# A minibinder against a helix-turn-helix protein

The target was a helix-turn-helix domain-containing protein from the Terrabacteria group. Its site combined a polar, largely positive helical surface with neighboring strands and a proline-containing loop.

Target sequence: MATFTQHTVPECPYVTTQSVLSGKWSILLLHHIEEGPIRFNEMHRRLTGISQATLTKQLRQLEEDGLIVRKVYAQVPPKVEYELSEIGQEFKMVLQQIEVFGDKYINFVKSKKSE

Starting binder, 79 residues: GKSREELEELAWRALEEAAEEAKGIDPDEIDEDSELDFANLALTKVMDEVDEDDLELMAELASEKGEEYLRRLRREARR

Predicted starting complex, target first:
């Protein structure tokens, strides 16, 4: 019986974190939104190569997972901005450690190329 | 998946819903950034109703029909 379900339940912090970061652009989106609020078009300009459809889809996923809040200003002209939610603010510490590891990995790769 | 005509009809419904959420649209106040916000808002209203393979076309249609939507509003305002 393949009944070990703890890997599929929201209680496991690694499974849970993996699921909220499942999009190709999730980490980069969270990185740019942490300084928010930021407009859709500005994110599209910063993330070279992302299509409008992909950006909309991945922002929707982050919103549904509760990490960001979409602000629609009911005004004329309309304005749409994104910012971190309260729980999304907790991700800033993770982003800091991701940067630390990223730097170390970049140096590791460079050292292997010189061998 | 949906035909192009079906996606166009969906885009019009999405734009109407986006305009309602924004509490109206003044075409004389729209710039490029707000036009893209409008199209993005519209896409979010219907993206669950399209296959992933059609999302790029749907985004293009939301932008194209968004411009047409604004042109219609401008024509109506002149009357």
């Amino acid at each position: 019986m393949a009944t070990f379900t703890q890997h599929t339940v929201p209680e496991c912090p690694y499974v849970t974190t993996q699921s909220v970061l499942s999009g190709k652009w999730s980490i980069l989106l969270l990185h740019h939104i942490e300084e928010g609020p930021i407009r859709f078009n500005e994110m599209h300009r910063r993330l070279t190569g992302i299509s409008q459809a992909t950006l909309t889809k991945q922002l929707r996923q982050l919103e549904e997972d509760g990490l960001i809040v979409r602000k629609v200003y009911a005004q004329v002209p309309p304005k749409v901005e994104y910012e971190l939610s309260e729980i999304g603010q907790e991700f800033k510490m993770v982003l800091q450690q991701i940067e630390v590891f990223g730097d170390k990995y970049i140096n590791f790769v460079k050292s292997k190329k010189s061998e | 998946g949906k035909s192009r005509e079906e996606l166009e009809e969906l885009a019009w419904r999405a734009l109407e819903e986006a305009a309602e959420e924004a509490k109206g649209i003044d075409p004389d106040e729209i710039d490029e950034d707000s036009e893209l916000d409008f199209a993005n808002l519209a896409l979010t209203k219907v993206m669950d109703e399209v296959d992933e393979d059609d999302l790029e076309l749907m985004a293009e249609l939301a932008s194209e029909k968004g411009e047409e939507y604004l042109r219609r509003l401008r024509r109506e305002a002149r009357r």

All structures and outcomes here were computed rather than measured, so real binding may differ. Each variant was built on and compared with the baseline, the best design up to that point, and its mutations were kept only where stated.

## The central helix

The predicted effect of isoleucine 30 to phenylalanine with asparagine 40 to methionine on binding was neutral. In the binder's loop, Phe30 kept the contact with target Pro77 and added Pro78. On its central second helix, Met40 still lay against target Phe40 but lost asparagine's hydrogen bonds to Thr56 and Tyr82. Added packing may have offset that loss.

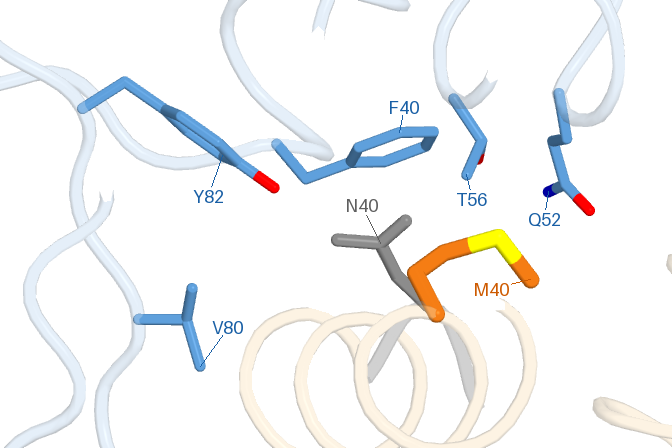
Asparagine 40 to methionine, with the old side chain gray, the new one orange, and target residues including Phe40, Thr56 and Tyr82 blue. In every panel, a dashed line is a polar contact in that particular model; the text counts only contacts that most of the models share.

With methionine 47 to tyrosine and leucine 55 to aspartate, predicted affinity decreased. Binder Met47 had rested against target Thr56, Lys57 and Arg60, while Leu55, on the binder's third helix, had grazed target Ala53 and Lys57. The variant could not be placed reliably, leaving the cause unclear.

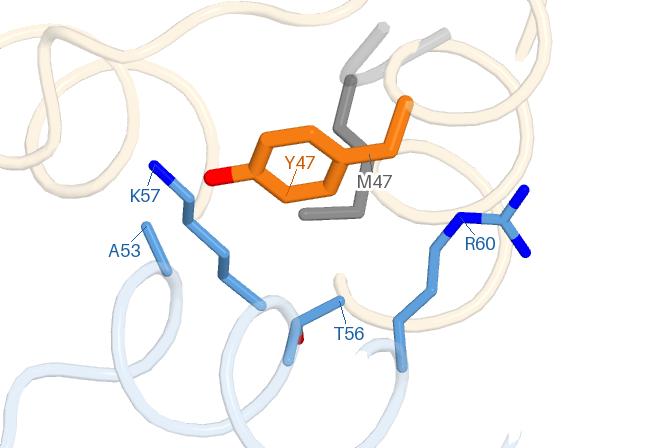
Methionine 47 to tyrosine, with target Thr56, Lys57 and Arg60.

When aspartate 37 to glutamine was applied, modelled binding went down. Binder Asp37 had formed a salt bridge with target Arg39 and a hydrogen bond to the backbone of Val80. No dependable arrangement emerged for the variant, but glutamine is uncharged, so losing the salt bridge was a plausible cause.

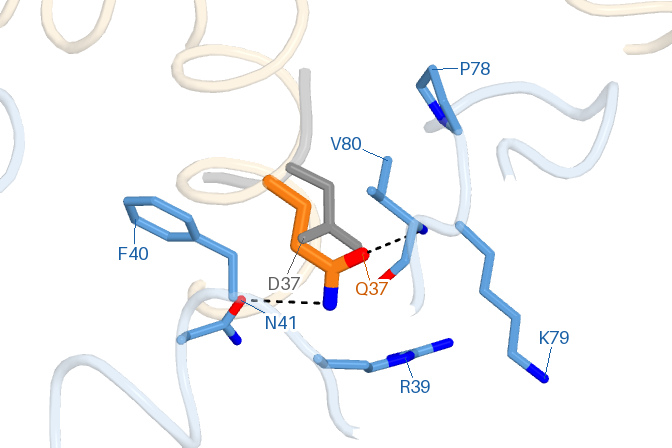
Aspartate 37 to glutamine, with target Arg39, Lys79 and Val80.

The computed effect of alanine 39 to valine with asparagine 40 to histidine was favorable. Binder Val39, like alanine, only brushed target Gln52. His40 preserved the hydrogen bonds to target Thr56 and Tyr82, and its ring packed against those residues and Val80 as well as Phe40. That fuller fit may have helped, although neither mutation was tested alone. Both entered the baseline.

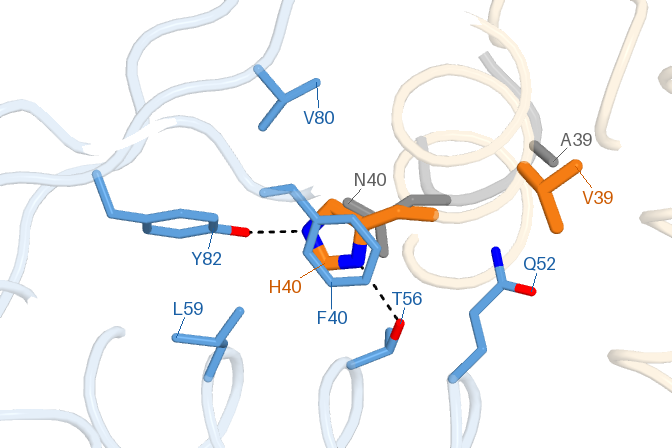
Asparagine 40 to histidine and alanine 39 to valine, with target Phe40, Gln52, Thr56 and Tyr82.

For valine 39 to histidine with leucine 43 to tyrosine, expected affinity decreased. Binder position 39 remained peripheral, while position 43 traded target Gln52 for Ala53 and Thr56. Binder His40 also stopped packing against target Tyr82, suggesting that the larger side chains disturbed their neighbor.

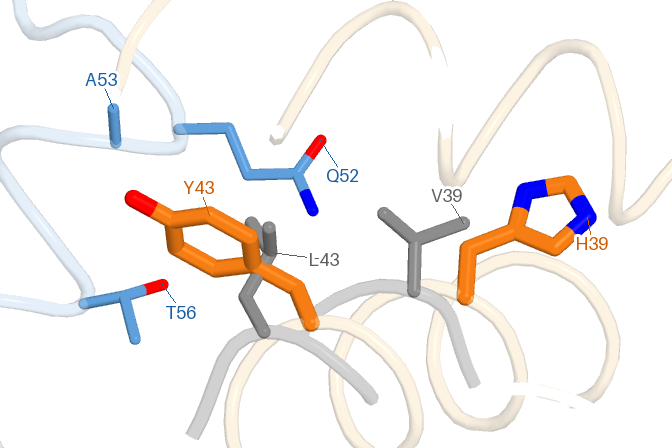
Leucine 43 to tyrosine and valine 39 to histidine, with target Gln52, Ala53 and Thr56.

When glycine 24 to serine and histidine 40 to valine were applied, predicted binding stayed flat. Ser24, in the binder's loop, hardly reached target Val76. Val40 packed only against target Phe40, without histidine's hydrogen bonds. The contacts did not explain this tolerance, which cautioned against crediting histidine alone for the earlier gain.

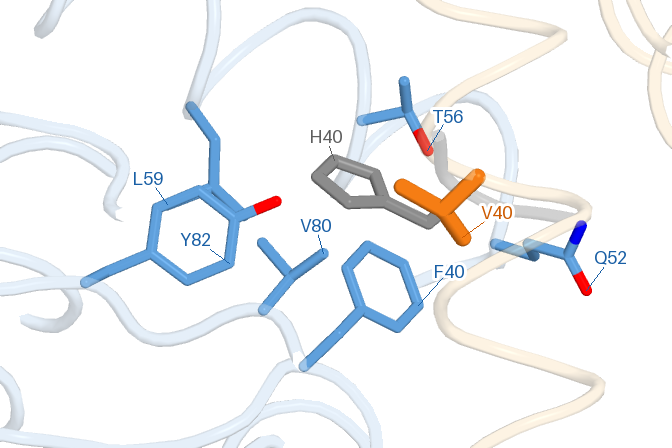
Histidine 40 to valine, with target Phe40, Thr56 and Tyr82.

The modelled effect of histidine 40 to tyrosine with aspartate 48 to leucine was strongly detrimental. No trustworthy complex was obtained. Tyrosine may have been too large for histidine's place among target Phe40, Thr56 and Tyr82, and leucine could not replace binder Asp48's salt bridge to target Arg60. Either could have been responsible.

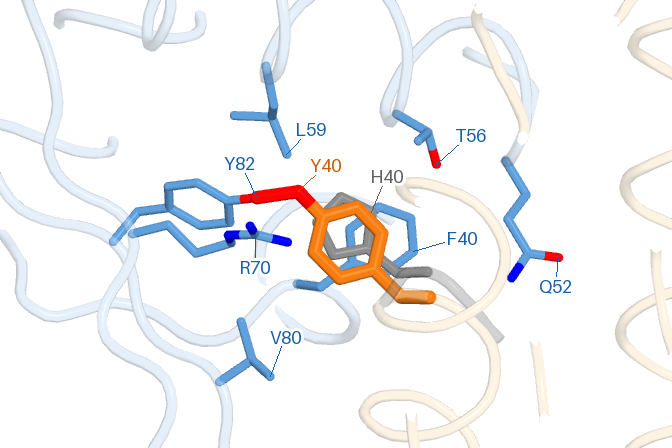
Histidine 40 to tyrosine, with target Phe40, Thr56, Val80 and Tyr82.

With leucine 43 to lysine and alanine 59 to leucine, predicted affinity decreased. Binder Lys43 only skimmed target Gln52, where leucine had packed, while Leu59 kept alanine's contact with target Ala53. The salt bridge from binder Glu52 to target Lys57 also disappeared. Adding positive charge near an already positive surface may have contributed.

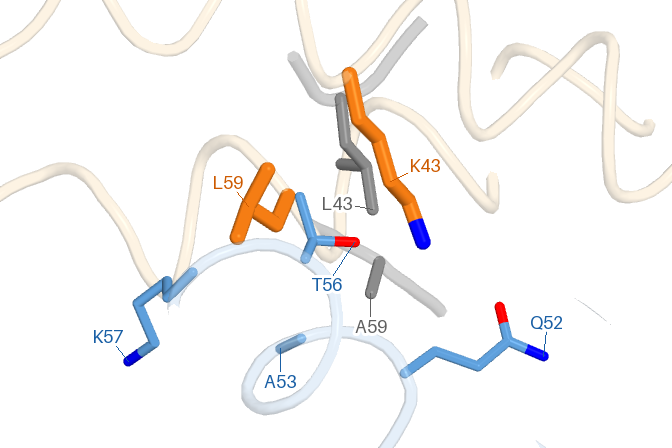
Alanine 59 to leucine and leucine 43 to lysine, with target Gln52, Ala53 and Lys57.

## The target's strands, loop and nearby arginines

When alanine 22 to phenylalanine was applied, predicted binding went up sharply. On the binder's first helix, Ala22 had made only glancing contact with target Ala74 and Gln75. Phe22 reached target Val72, Pro78 and Val80, whose nonpolar side chains suit an aromatic ring. Shielding this patch from water probably drove the gain, and Phe22 joined the baseline.

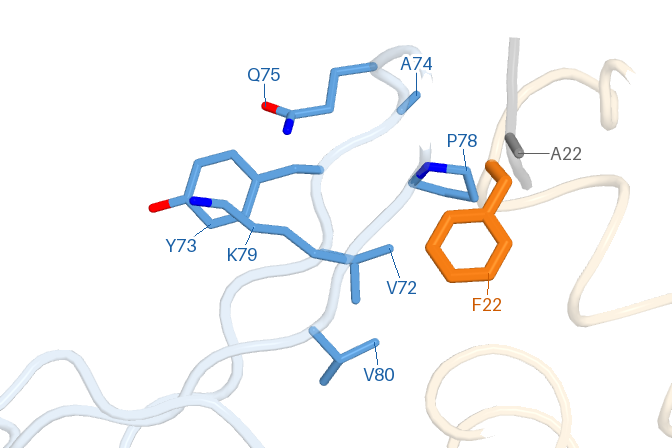
Alanine 22 to phenylalanine, with target Val72, Pro78 and Val80.

The computed effect of aspartate 33 to phenylalanine was strongly detrimental. Near the start of the binder's central helix, Asp33 had made a hydrogen bond to target Asn41 and a salt bridge with Arg45. Phe33 gave these up and lay against target Pro78 instead, apparently a poor exchange for well-matched polar partners.

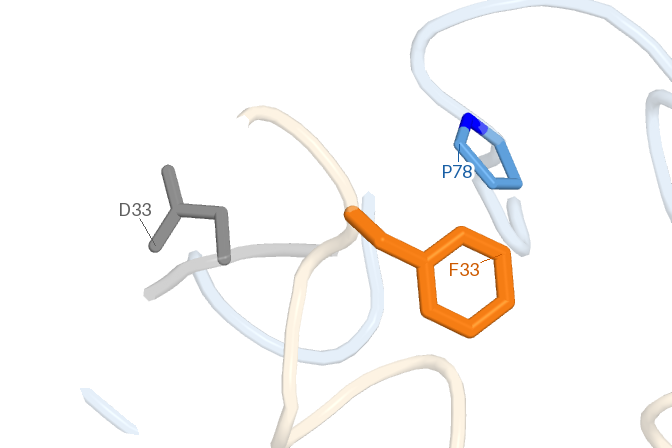
Aspartate 33 to phenylalanine near target Pro78, with the old binder laid onto the new pose.

For aspartate 33 to asparagine with leucine 55 to lysine, expected affinity decreased. Binder Asn33 still touched target Asn41, but without the hydrogen bond or the salt bridge to Arg45. Because asparagine resembles aspartate in shape, this pointed toward charge. However, binder Lys55 now lay against target Lys57, and repulsion there could also have mattered.

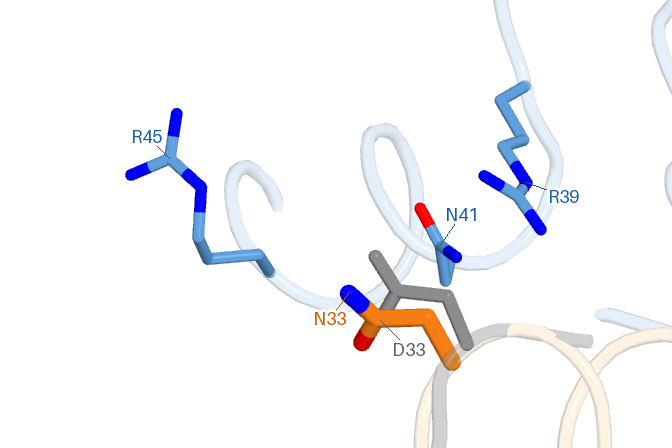
Aspartate 33 to asparagine, with target Arg39, Asn41 and Arg45.

## The target's helical face and its borders

When leucine 36 to histidine and methionine 47 to leucine were applied, modelled binding went up. Binder His36 settled against target Asn41, which leucine had scarcely reached. Leu47 kept the contact with target Thr56 and exchanged Lys57 for Arg60. A polar ring may have suited the asparagine, or leucine the nonpolar stem of the arginine. Both mutations were carried forward, their contributions unresolved.

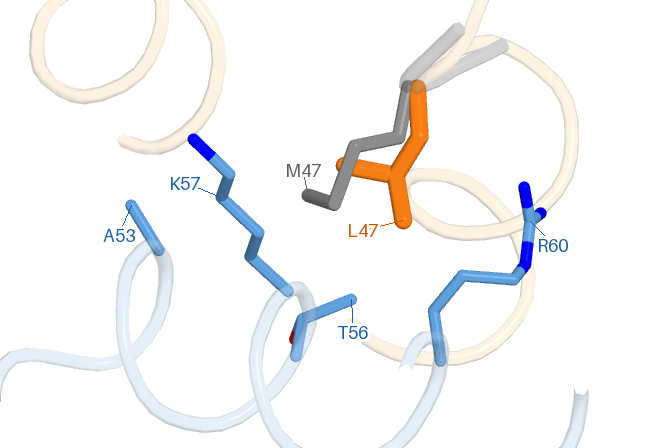
Methionine 47 to leucine, with target Thr56, Lys57 and Arg60.

The predicted effect of aspartate 26 to histidine with threonine 44 to valine was neutral. His26, in the binder's loop, made closer contact with target Val76. Val44 lost threonine's hydrogen bond to target Arg70 and the backbone hydrogen bond to Arg60. Binder Lys45 also no longer sat near target Arg70, perhaps compensating through reduced repulsion.

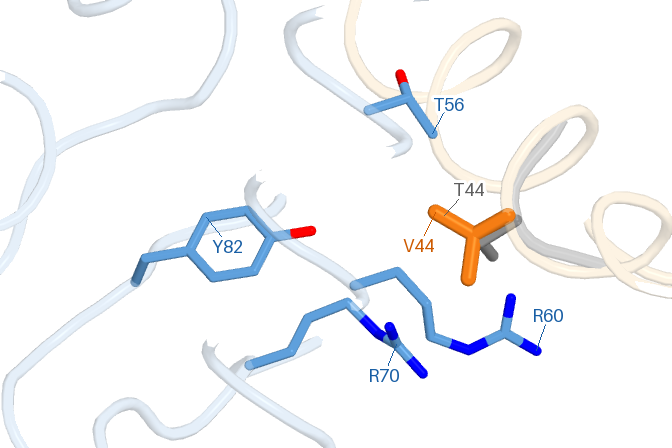
Threonine 44 to valine, with target Thr56, Arg60, Arg70 and Tyr82.

With threonine 44 to valine and alanine 77 to leucine, computed affinity was maintained. Binder position 77, on the third helix, had no lasting target contact before or after. Val44 rested against target Arg70 without threonine's hydrogen bonds, and binder Lys45 again moved clear of that arginine. The threonine hydroxyl therefore seemed dispensable.

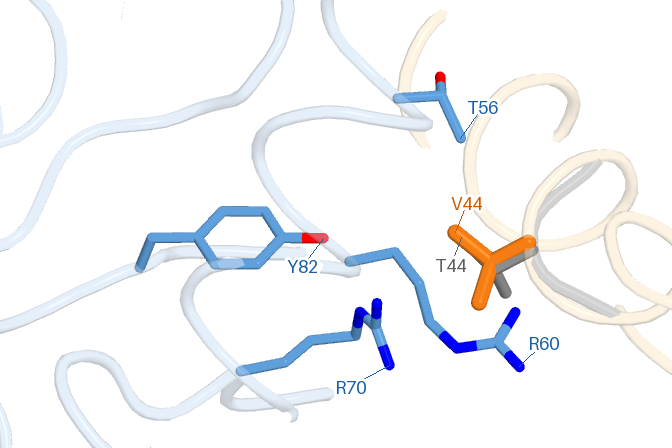
Threonine 44 to valine, shown with target residues including Arg60 and Arg70.

When leucine 47 to valine and glutamate 56 to aspartate were applied, predicted binding went down. Binder Val47 kept leucine's partners and added packing and a backbone hydrogen bond with target Lys57, whose salt bridge switched from binder Glu52 to Asp48. The shorter Asp56 lost glutamate's hydrogen bond to target Ser51. Lost reach or the rearrangement may have outweighed the new contacts.

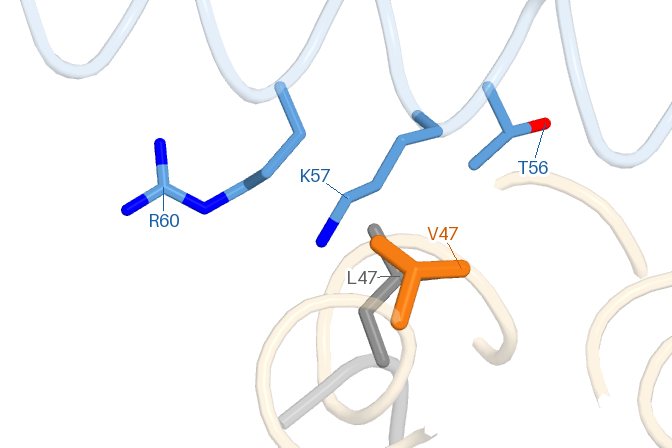
Leucine 47 to valine, with target Thr56, Lys57 and Arg60.

The modelled effect of aspartate 33 to tyrosine with valine 39 to histidine was detrimental. Binder Tyr33 leaned on target Asn41 but lost the hydrogen bond to it and the salt bridge with Arg45, while binder His39 stayed at the fringe near target Gln52. Removing the negative charge was again a likely cause, though histidine's part was not isolated.

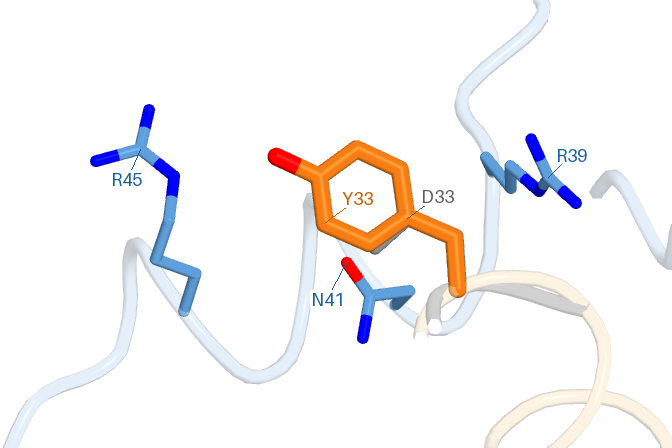
Aspartate 33 to tyrosine, with target Arg39, Asn41 and Arg45.

The alanine 59 to glycine variant's predicted affinity was maintained. Removing this methyl group from the binder's third helix loosened its contact with target Ala53. Contacts appeared elsewhere, including binder Phe22 against target Tyr73, so the loss was presumably minor or offset.

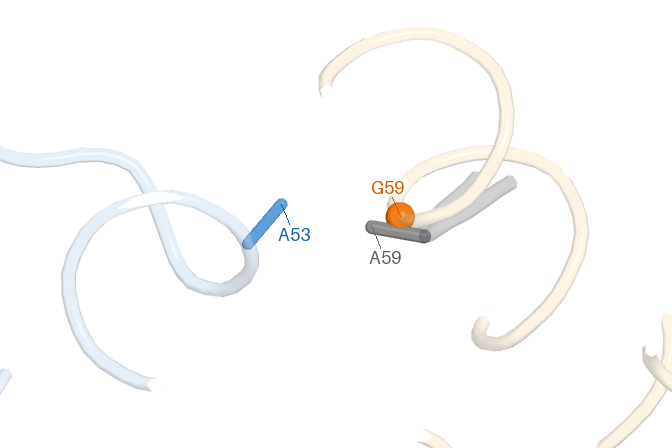
Alanine 59 to glycine, with target Ala53.

## The whole interface

The best design combined alanine 22 to phenylalanine, leucine 36 to histidine, alanine 39 to valine, asparagine 40 to histidine and methionine 47 to leucine. Its predicted binding was far better than the starting binder's, and its interface was modelled with confidence.

Final sequence: GKSREELEELAWRALEEAAEEFKGIDPDEIDEDSEHDFVHLALTKVLDEVDEDDLELMAELASEKGEEYLRRLRREARR

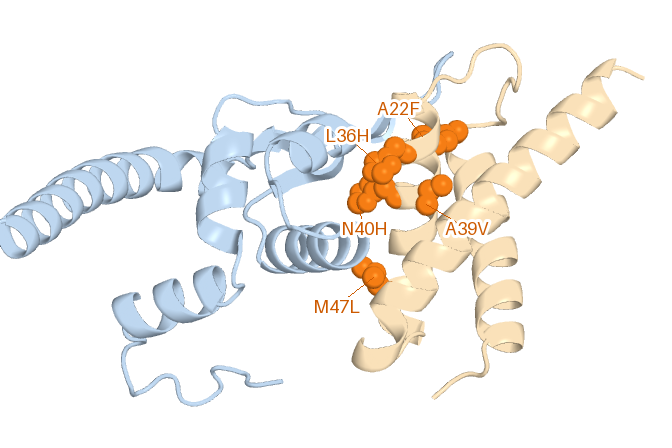
The final complex, with the target pale blue, the binder pale orange, and side chains that differ from the start as orange spheres.

The predictions favored an aromatic ring at binder position 22, covering target Val72, Pro78 and Val80, and aspartates at binder positions 33 and 37, facing target Arg45 and Arg39. Single mutations supported each of these choices. Paired mutations gave less direct support for binder His36 beside target Asn41, binder Leu47 against target Thr56 and Arg60, and binder His40 among target Phe40, Thr56 and Tyr82, although valine was tolerated in that last place.

The predictions also leaned toward keeping binder Leu43 and Leu55 as modest nonpolar groups, and binder Asp48, Glu52 and Glu56 as partners for target Arg60, Lys57 and Ser51, though none was tested alone. Binder positions 44 and 59 accepted small changes. The changes to avoid were removing acids that faced target arginines and, more tentatively, placing tyrosine at binder positions 40, 43 or 47, or adding lysine beside the target's positive helical face.